# Nanobody design against maleate cis-trans isomerase

The target was maleate cis-trans isomerase from a Deltaproteobacteria bacterium.

Target sequence: MKLIGLISPNLSEDTLVDVYKILPEGIRIEGRALQVGTYTDSEFHRVEQSFADIVRDLARHPLDFLMVTGELFLSYKGPGSDRQVLELVKRMTPVPASTVLTAVVNGLRALGTRRVVMASPFPEDQDARLMRFLAHEGIEVVAHRCLGYENSTVIWTLPPETAYELASPLLREHPEVDGLYMPCNKWRTLSVIDRIEREFGKPVVTNTQAWVWEALRGMGMAKPILGYGRLLSSLKGMD

Starting nanobody, numbered sequentially along the chain: QVQLQESGGGLVQAGGSLRLSCAASGNTDSIKHMGWYRQAPGKEREFVAAINSGGGTRYADSVKGRFTISRDNAKNTVYLQMNSLKPEDTAVYYCASSPSNYWGQGTQVTVSS

Predicted complex (target, then binder):
């Protein structure tokens, strides 16, 4: 039995059900929510004040890995702020840890993708920050489309077809890009990854896909997972 | 209810070696990870190395190739072999365990030029 500690801006049973569709048998989630309301700097600052206490509480459990999600929270103070969050976790516990931003960048690089289109549920200003973060990491967002949701309450209720319909025009309009990135753990993108990859011949990276990929590699449990895109099918048990 | 006791610190010349030990007592069957940290005066405590119950190891970039963490399960003890020591390695070295974030009292390592 392996236990992943998961810190996320918000958690729901529906989100965890989707995660468990990907996870190998014998892996469980111990989750904690930061409880982010509206996507604003004041909200990110508020949850930052309680972050260390959440890590301390979660680390009381026998974790095999600790994953921090919430790309908007992780990047709101600019490039490098995500690494400051990760360094805090590393100072507090010897549990192996990563962030979803590290996982996304590692995943995009592992698939040879440097120029992407981005489809997101976020407001324009949040997409702009995320694109600045990715540019700092050597990942160019050539074009993007966003839905403008200021919190996650509605995002998790969107059908997966919404993600497909937002992403497809970007890929058609920009045949030169290496792939597609779709952020947000609350956005139900998982079931459309294979369809998009098959239709457009390009890799798709999503937050949920990437952080699971990163955690499995970090725990030495890297075996191919089929049905959820090239990133997860590329896992190898050679580590 | 885990207690951690470090030992093996001291004064050593640059280029020398030391071996630190961290003995765990109490409810040691619950321990999943053990690690070494260090804190130099005026700096934040930083991660050095960790070992999990299955023997997997991790190292900070600054010590890779010079330090080796190991474990003796029969003695509930982890070791940090520190080779090719530099003045920059001078710090108080702490042992830590997970779950529940237990910490030792620390042992001083001083590397003279």
């Amino acid at each position: 039995m392996k236990l992943i500690g998961l810190i996320s801006p918000n958690l729901s049973e529906d989100t965890l059900v989707d995660v468990y569709k990907i996870l190998p048998e014998g892996i469980r989630i111990e989750g904690r929510a930061l409880q982010v309301g509206t996507y604003t700097d004041s909200e990110f600052h508020r949850v930052e004040q309680s972050f260390a206490d959440i890590v301390r509480d979660l680390a009381r459990h026998p974790l095999d890995f600790l994953m921090v999600t919430g790309e908007l929270f992780l990047s709101y103070k600019g490039p490098g702020s995500d690494r400051q969050v990760l360094e805090l976790v590393k100072r507090m516990t010897p549990v192996p840890a990563s962030t979803v931003l590290t996982a996304v960048v590692n995943g995009l690089r592992a698939l040879g993708t440097r120029r992407v289109v981005m489809a997101s549920p976020f407001p324009e200003d949040q997409d702009a920050r995320l694109m600045r973060f990715l540019a700092h990491e050597g990942i160019e967002v050539v074009a993007h489309r966003c839905l403008g949701y200021e919190n996650s309450t509605v995002i998790w209720t969107l059908p997966p077809e919404t993600a497909y319909e937002l992403a497809s025009p970007l890929l058609r309009e920009h045949p030169e890009v290496d792939g597609l990135y779709m952020p947000c753990n609350k956005w139900r993108t998982l079931s459309v990854i294979d369809r998009i990859e098959r239709e457009f011949g390009k890799p798709v990276v999503t937050n949920t896909q990437a952080w699971v990929w990163e955690a499995l590699r970090g725990m030495g449990m890297a075996k191919p997972i089929l049905g959820y895109g090239r990133l997860l099918s590329s896992l190898k048990g050679m580590d | 209810q885990v207690q951690l006791q470090e030992s093996g610190g001291g004064l050593v010349q640059a280029g020398g070696s030391l071996r630190l030990s961290c003995a765990a007592s109490g409810n040691t069957d619950s321990i999943k990870h053990m690690g070494w940290y260090r804190q130099a005066p005026g700096k934040e405590r930083e991660f050095v190395a960790a070992i999990n119950s299955g023997g997997g190891t991790r190292y900070a970039d600054s010590v890779k190739g010079r330090f080796t963490i190991s474990r003796d399960n029969a003695k509930n003890t982890v070791y940090l072999q520190m080779n090719s020591l530099k003045p920059e390695d001078t710090a108080v070295y702490y042992c830590a365990s997970s779950p529940s974030n237990y910490w030792g009292q620390g042992t001083q390592v001083t590397v003279s030029s």

All structures and mutation effects described here were computed, and none was measured.

## 1. K32E

Lys32, in the binder's CDR1, formed a salt bridge with target Asp64, lay against Pro62 and hydrogen-bonded to its backbone. Binding-wise, the K32E variant was predicted to be severely impaired. It could not be placed reliably on the target. Glutamate probably turned the attraction to Asp64 into repulsion, and the starting design remained the baseline.

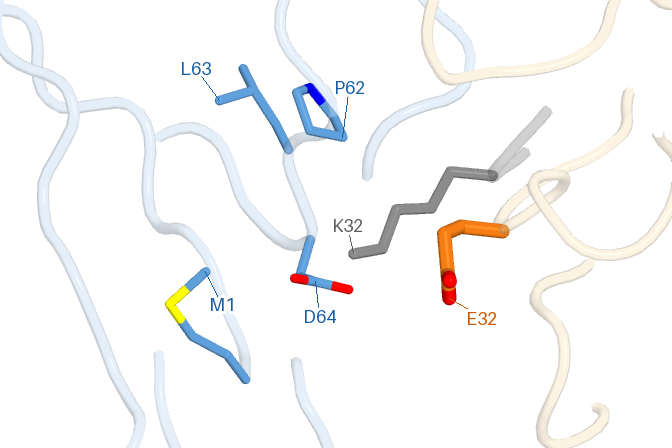
K32E beside target Pro62, Leu63 and Asp64, with the old side chain in gray, the new one in orange and target residues in blue. The close-ups each come from a single predicted structure, whose polar contacts are dashed; some don't hold up in repeat predictions, and the text doesn't count them.

## 2. S100G

Ser100, in CDR3, made a backbone-to-backbone hydrogen bond with target Ala59. With S100G, predicted binding went up, and this variant became the baseline. Gly100 kept the bond, which needs no side chain. Glycine's flexibility may have let the loop meet the target helix with less strain.

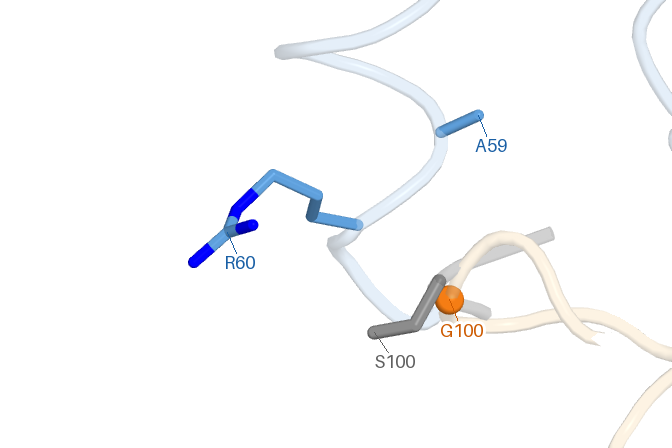
S100G near target Ala59 and Arg60.

## 3. M34V

Met34, in CDR1, only grazed target Pro94. Next to the baseline, the M34V variant was predicted to bind better, and the mutation was carried forward. Val34 was just as marginal a partner, so the contacts did not explain the gain. This position usually points into a nanobody's core, so the effect may have been indirect.

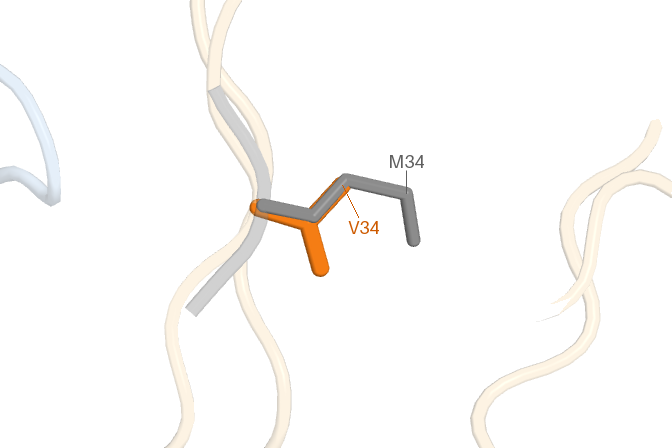
M34V, with no target residue close enough to be drawn.

## 4. N52S, G54N and S98A

Asn52 and Gly54, in CDR2, had no consistent contact with the target. Ser98, in CDR3, rested on target Pro94 and, in this baseline, hydrogen-bonded to the backbone of Ala59. The triple variant was a stronger predicted binder and became the new baseline.

Ser52 brushed target Pro96, and Asn54 brushed Met219. Ala98 gave up the hydrogen bond but stayed on Pro94, whose nonpolar ring plausibly suited a methyl group. No single mutation could be credited.

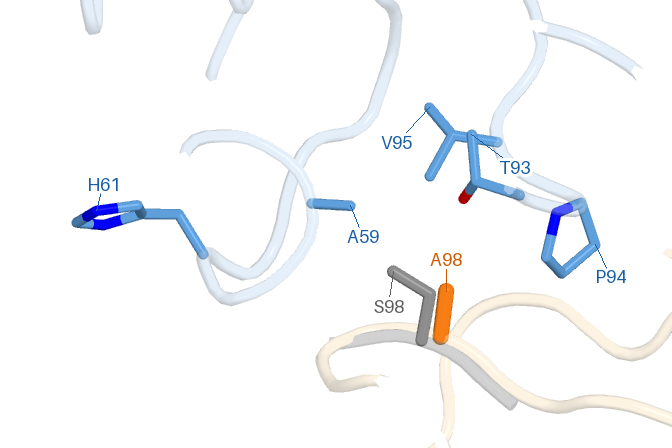
S98A among target Ala59, His61, Thr93, Pro94 and Val95.

## 5. A98L

The binder's Ala98 sat against target Pro94. The computed verdict on A98L was a badly impaired binder, and the baseline was kept. No dependable binding pose emerged. Since serine and alanine had both fitted here, leucine was probably too large for the space.

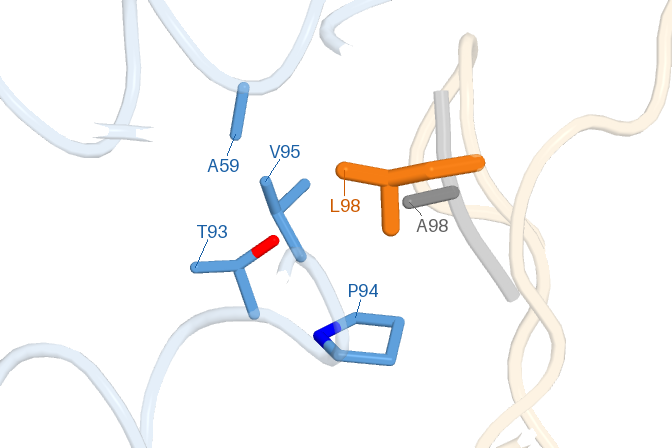
A98L near target Ala59, Thr93, Pro94 and Val95.

## 6. G35D

Gly35, at the end of CDR1, made only glancing contact with target Pro94. The G35D variant was expected to bind far worse and was dropped. Its position on the target was uncertain. Aspartate likely forced both bulk and charge into a tight spot beside the proline ring.

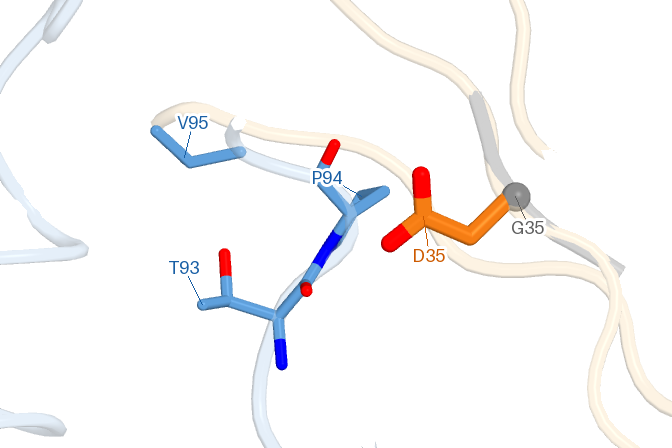
G35D laid onto the baseline pose, near target Thr93, Pro94 and Val95.

## 7. S52Y, R58S and P99K

In CDR2, Ser52 lightly touched target Pro96, while Arg58 lay on that proline and hydrogen-bonded to the backbone of Pro94. Pro99, in CDR3, rested against target His61 and Pro62. Predicted binding was greatly impaired, so none of the three mutations was kept.

The variant had no convincing pose. Serine was presumably too short to replace arginine's bond, and lysine lacked proline's rigid ring, but the effects could not be separated from each other or from that of the bulky Tyr52.

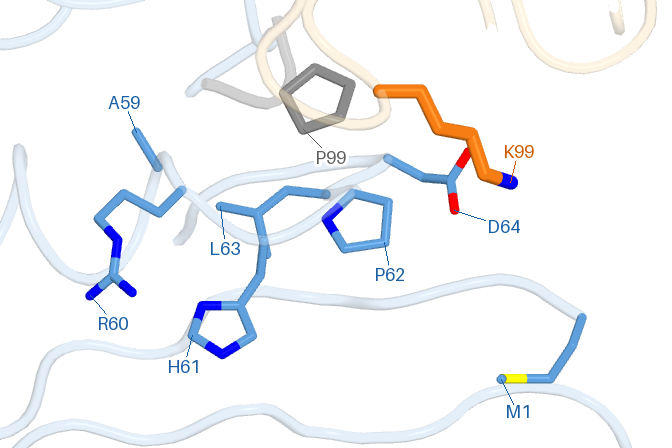
P99K near target Ala59, Arg60, His61, Pro62 and Leu63.

## 8. G35S, R58L and A98Q

All three original binder residues met target Pro94: Gly35 faintly, Ala98 by packing, and Arg58 through a hydrogen bond, alongside its contact with Pro96. Predicted binding fell sharply, and the baseline stood.

No reliable complex was obtained. Leucine cannot make a side-chain hydrogen bond, and the other two mutations may have crowded Pro94. Any of them could have been responsible.

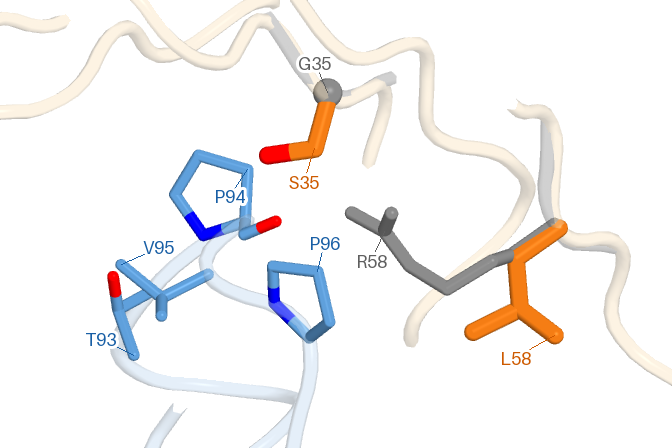
R58L and G35S laid onto the baseline pose, near target Thr93, Pro94, Val95 and Pro96.

## 9. R58K

The binder's Arg58 hydrogen-bonded to the backbone of target Pro94 and lay across Pro96. Next to the baseline, the R58K variant bound much worse in the prediction and was discarded.

Lys58 held no lasting contact with the target, and the binder's framework Phe47 also lost its packing against target Lys90. Positive charge alone was apparently insufficient. Arginine's longer reach and flat guanidinium group probably allowed it to bond and pack at once.

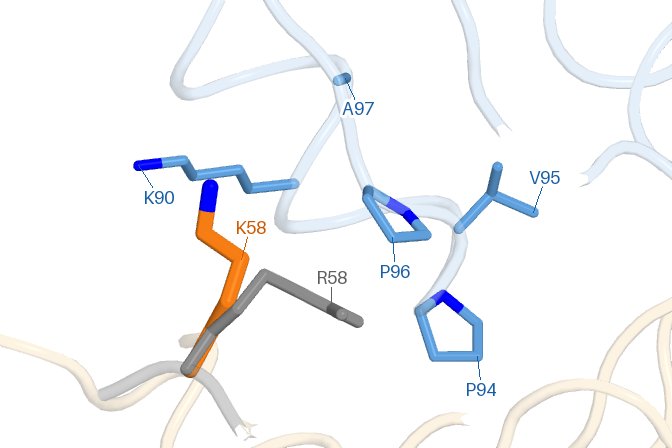
R58K near target Lys90, Pro94, Val95 and Pro96.

## 10. G35L

The binder's Gly35 lay just within reach of target Pro94. Set against the baseline, G35L was a far weaker predicted binder and was not retained. It found no well-defined pose. A nonpolar side chain had now fared as poorly as a charged one, suggesting that lack of room was the main problem.

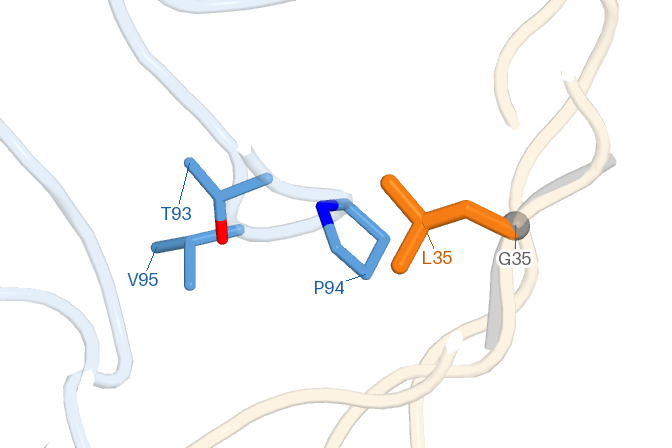
G35L laid onto the baseline pose, near target Thr93, Pro94 and Val95.

## 11. S52N, A98S and G100S

These mutations restored three starting residues. In the baseline, Ser52 grazed target Pro96, Ala98 rested on Pro94, and Gly100 bonded to the backbone of Ala59. The computed verdict was a heavily impaired binder, and the baseline was unchanged.

Ser98 still lay on Pro94, but neither Asn52 nor Ser100 engaged the target consistently. Losing the Ala59 bond may have contributed. Ser100 had made that bond in the starting design, however, so its behaviour seemed to depend on the surrounding sequence.

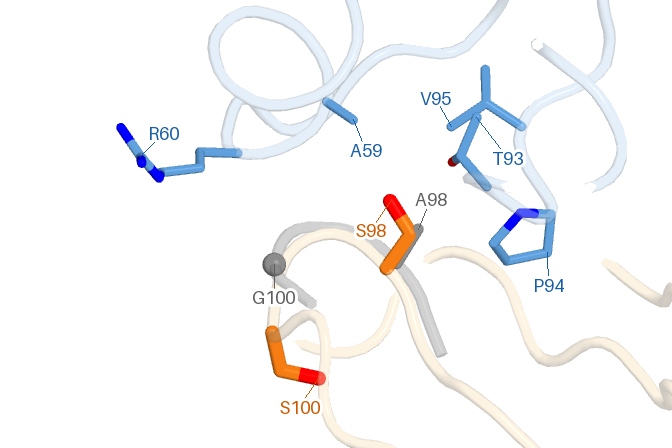
A98S and G100S near target Ala59, Arg60, Thr93, Pro94 and Val95.

## 12. R58F

The binder's Arg58 both packed against target Pro96 and donated a hydrogen bond to the Pro94 backbone. The R58F variant was predicted to bind far less well and was set aside. Phe58 preserved the packing but could not form the bond. Together with R58K, this suggested that neither a flat surface nor a charge was enough by itself.

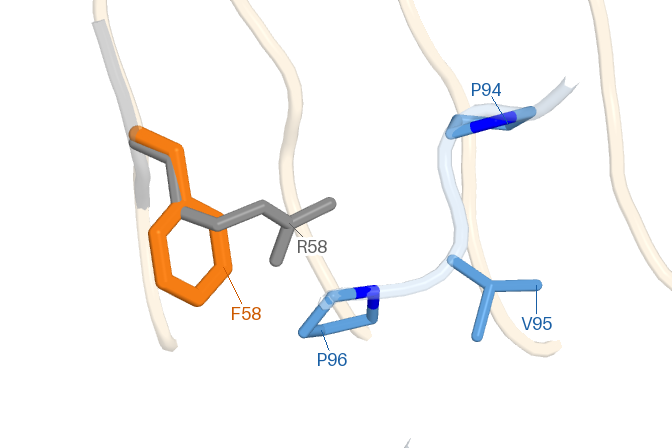
R58F beside target Pro94, Val95 and Pro96.

## 13. A50Y, A98V and P99F

Ala50, in CDR2, skimmed target Pro94, Ala98 sat against it, and Pro99 lay on target His61 and Pro62. Modelled binding was severely impaired, and the mutations were dropped. The variant could not be positioned with confidence. Each mutation enlarged a side chain, so crowding was a plausible cause, though none was tested alone.

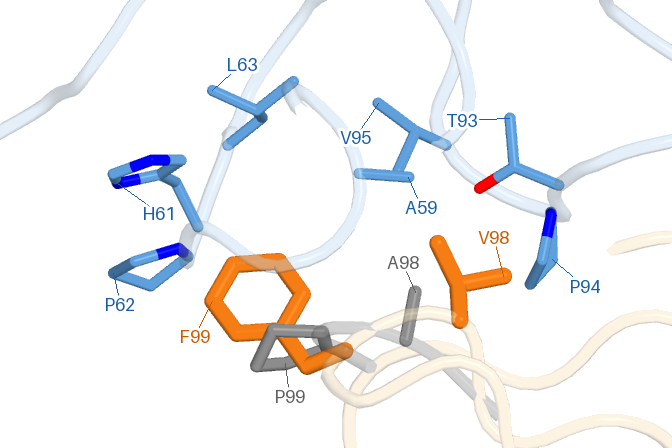
P99F and A98V laid onto the baseline pose, near target Ala59, His61, Pro62 and Pro94.

## 14. K32F, P99D and G100L

The binder's Lys32 paired with target Asp64 and touched Pro62, Pro99 rested on His61 and Pro62, and Gly100 bonded to the Ala59 backbone. Predicted binding went down steeply, leaving the baseline in place.

No trustworthy pose was found. Phenylalanine could not form the salt bridge, and the other mutations may have reshaped CDR3. Their individual shares were unknown.

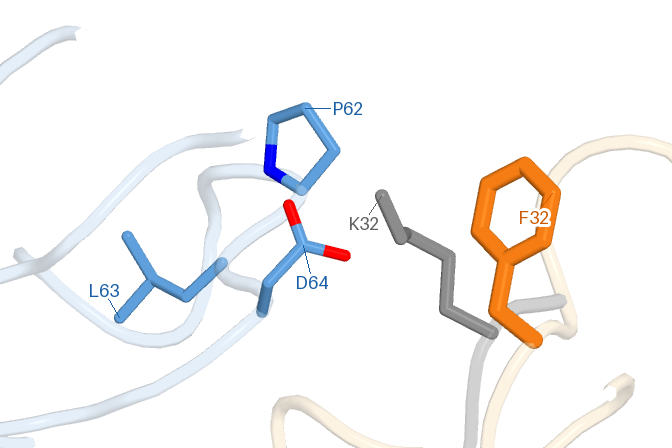
K32F laid onto the baseline pose, near target Pro62, Leu63 and Asp64.

## 15. H33Y

His33, in CDR1, hydrogen-bonded to the backbone of target Leu63 and nestled against Asp64, Pro94, Val95 and Pro96. Next to the baseline, the H33Y variant was predicted to bind much worse and was not kept.

Tyr33 packed against the same residues, but its hydrogen bond went to the Asp64 backbone instead. The longer side chain probably could not reproduce histidine's fit between the two target loops.

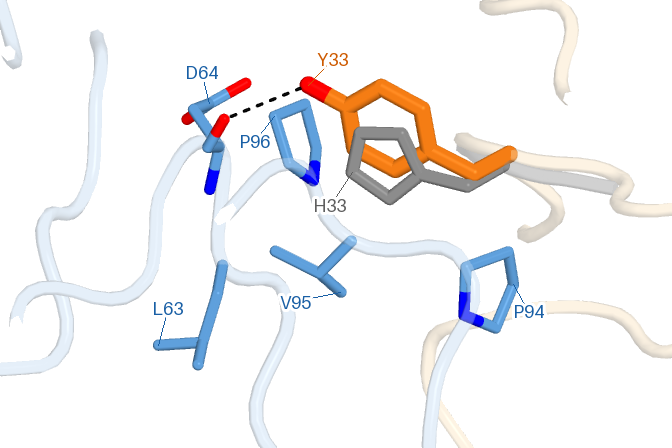
H33Y among target Leu63, Asp64, Pro94, Val95 and Pro96.

## Best design and target preferences

The best design was variant 4, carrying M34V, N52S, G54N, S98A and S100G. It had a confidently modelled interface and was predicted to bind far better than the starting nanobody.

Final sequence: QVQLQESGGGLVQAGGSLRLSCAASGNTDSIKHVGWYRQAPGKEREFVAAISSNGGTRYADSVKGRFTISRDNAKNTVYLQMNSLKPEDTAVYYCASAPGNYWGQGTQVTVSS

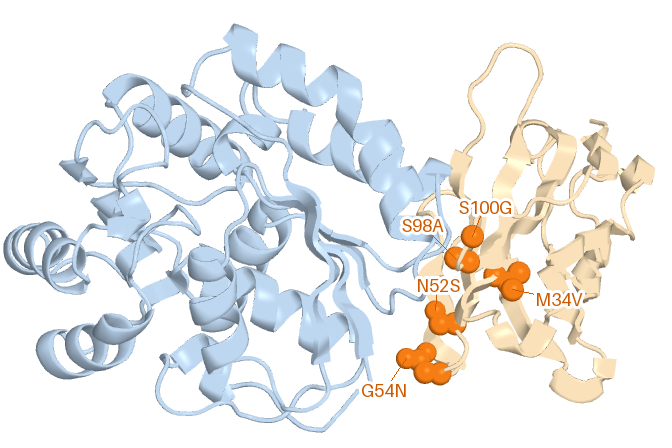
The final complex, with the target in pale blue, the binder in pale orange and side chains that differ from the start as orange spheres.

The predictions favored a binder that fitted closely around target Pro62 and Pro94–Pro96 and hydrogen-bonded to the nearby backbone. On the binder, this meant a positive Lys32 opposite target Asp64, a compact His33 bonding to Leu63, and Arg58 both bonding to Pro94 and covering Pro96.

Small binder residues were favored around target Pro94, particularly Gly35 and Ala98, as was Gly100 beside target Ala59. Val34 helped for reasons that remained unclear. Pro99 packed against target His61 and Pro62, but was only ever changed alongside other residues.

The binder's framework also contributed, although it was never mutated. Tyr37 bonded to the backbone of target Lys90 and Thr93, Glu44 formed a salt bridge with Arg91, and Phe47 lay against Lys90.

The predictions argued against a negative charge at binder position 32, tyrosine at 33, added bulk at 35 or 98, and replacing Arg58, even with lysine.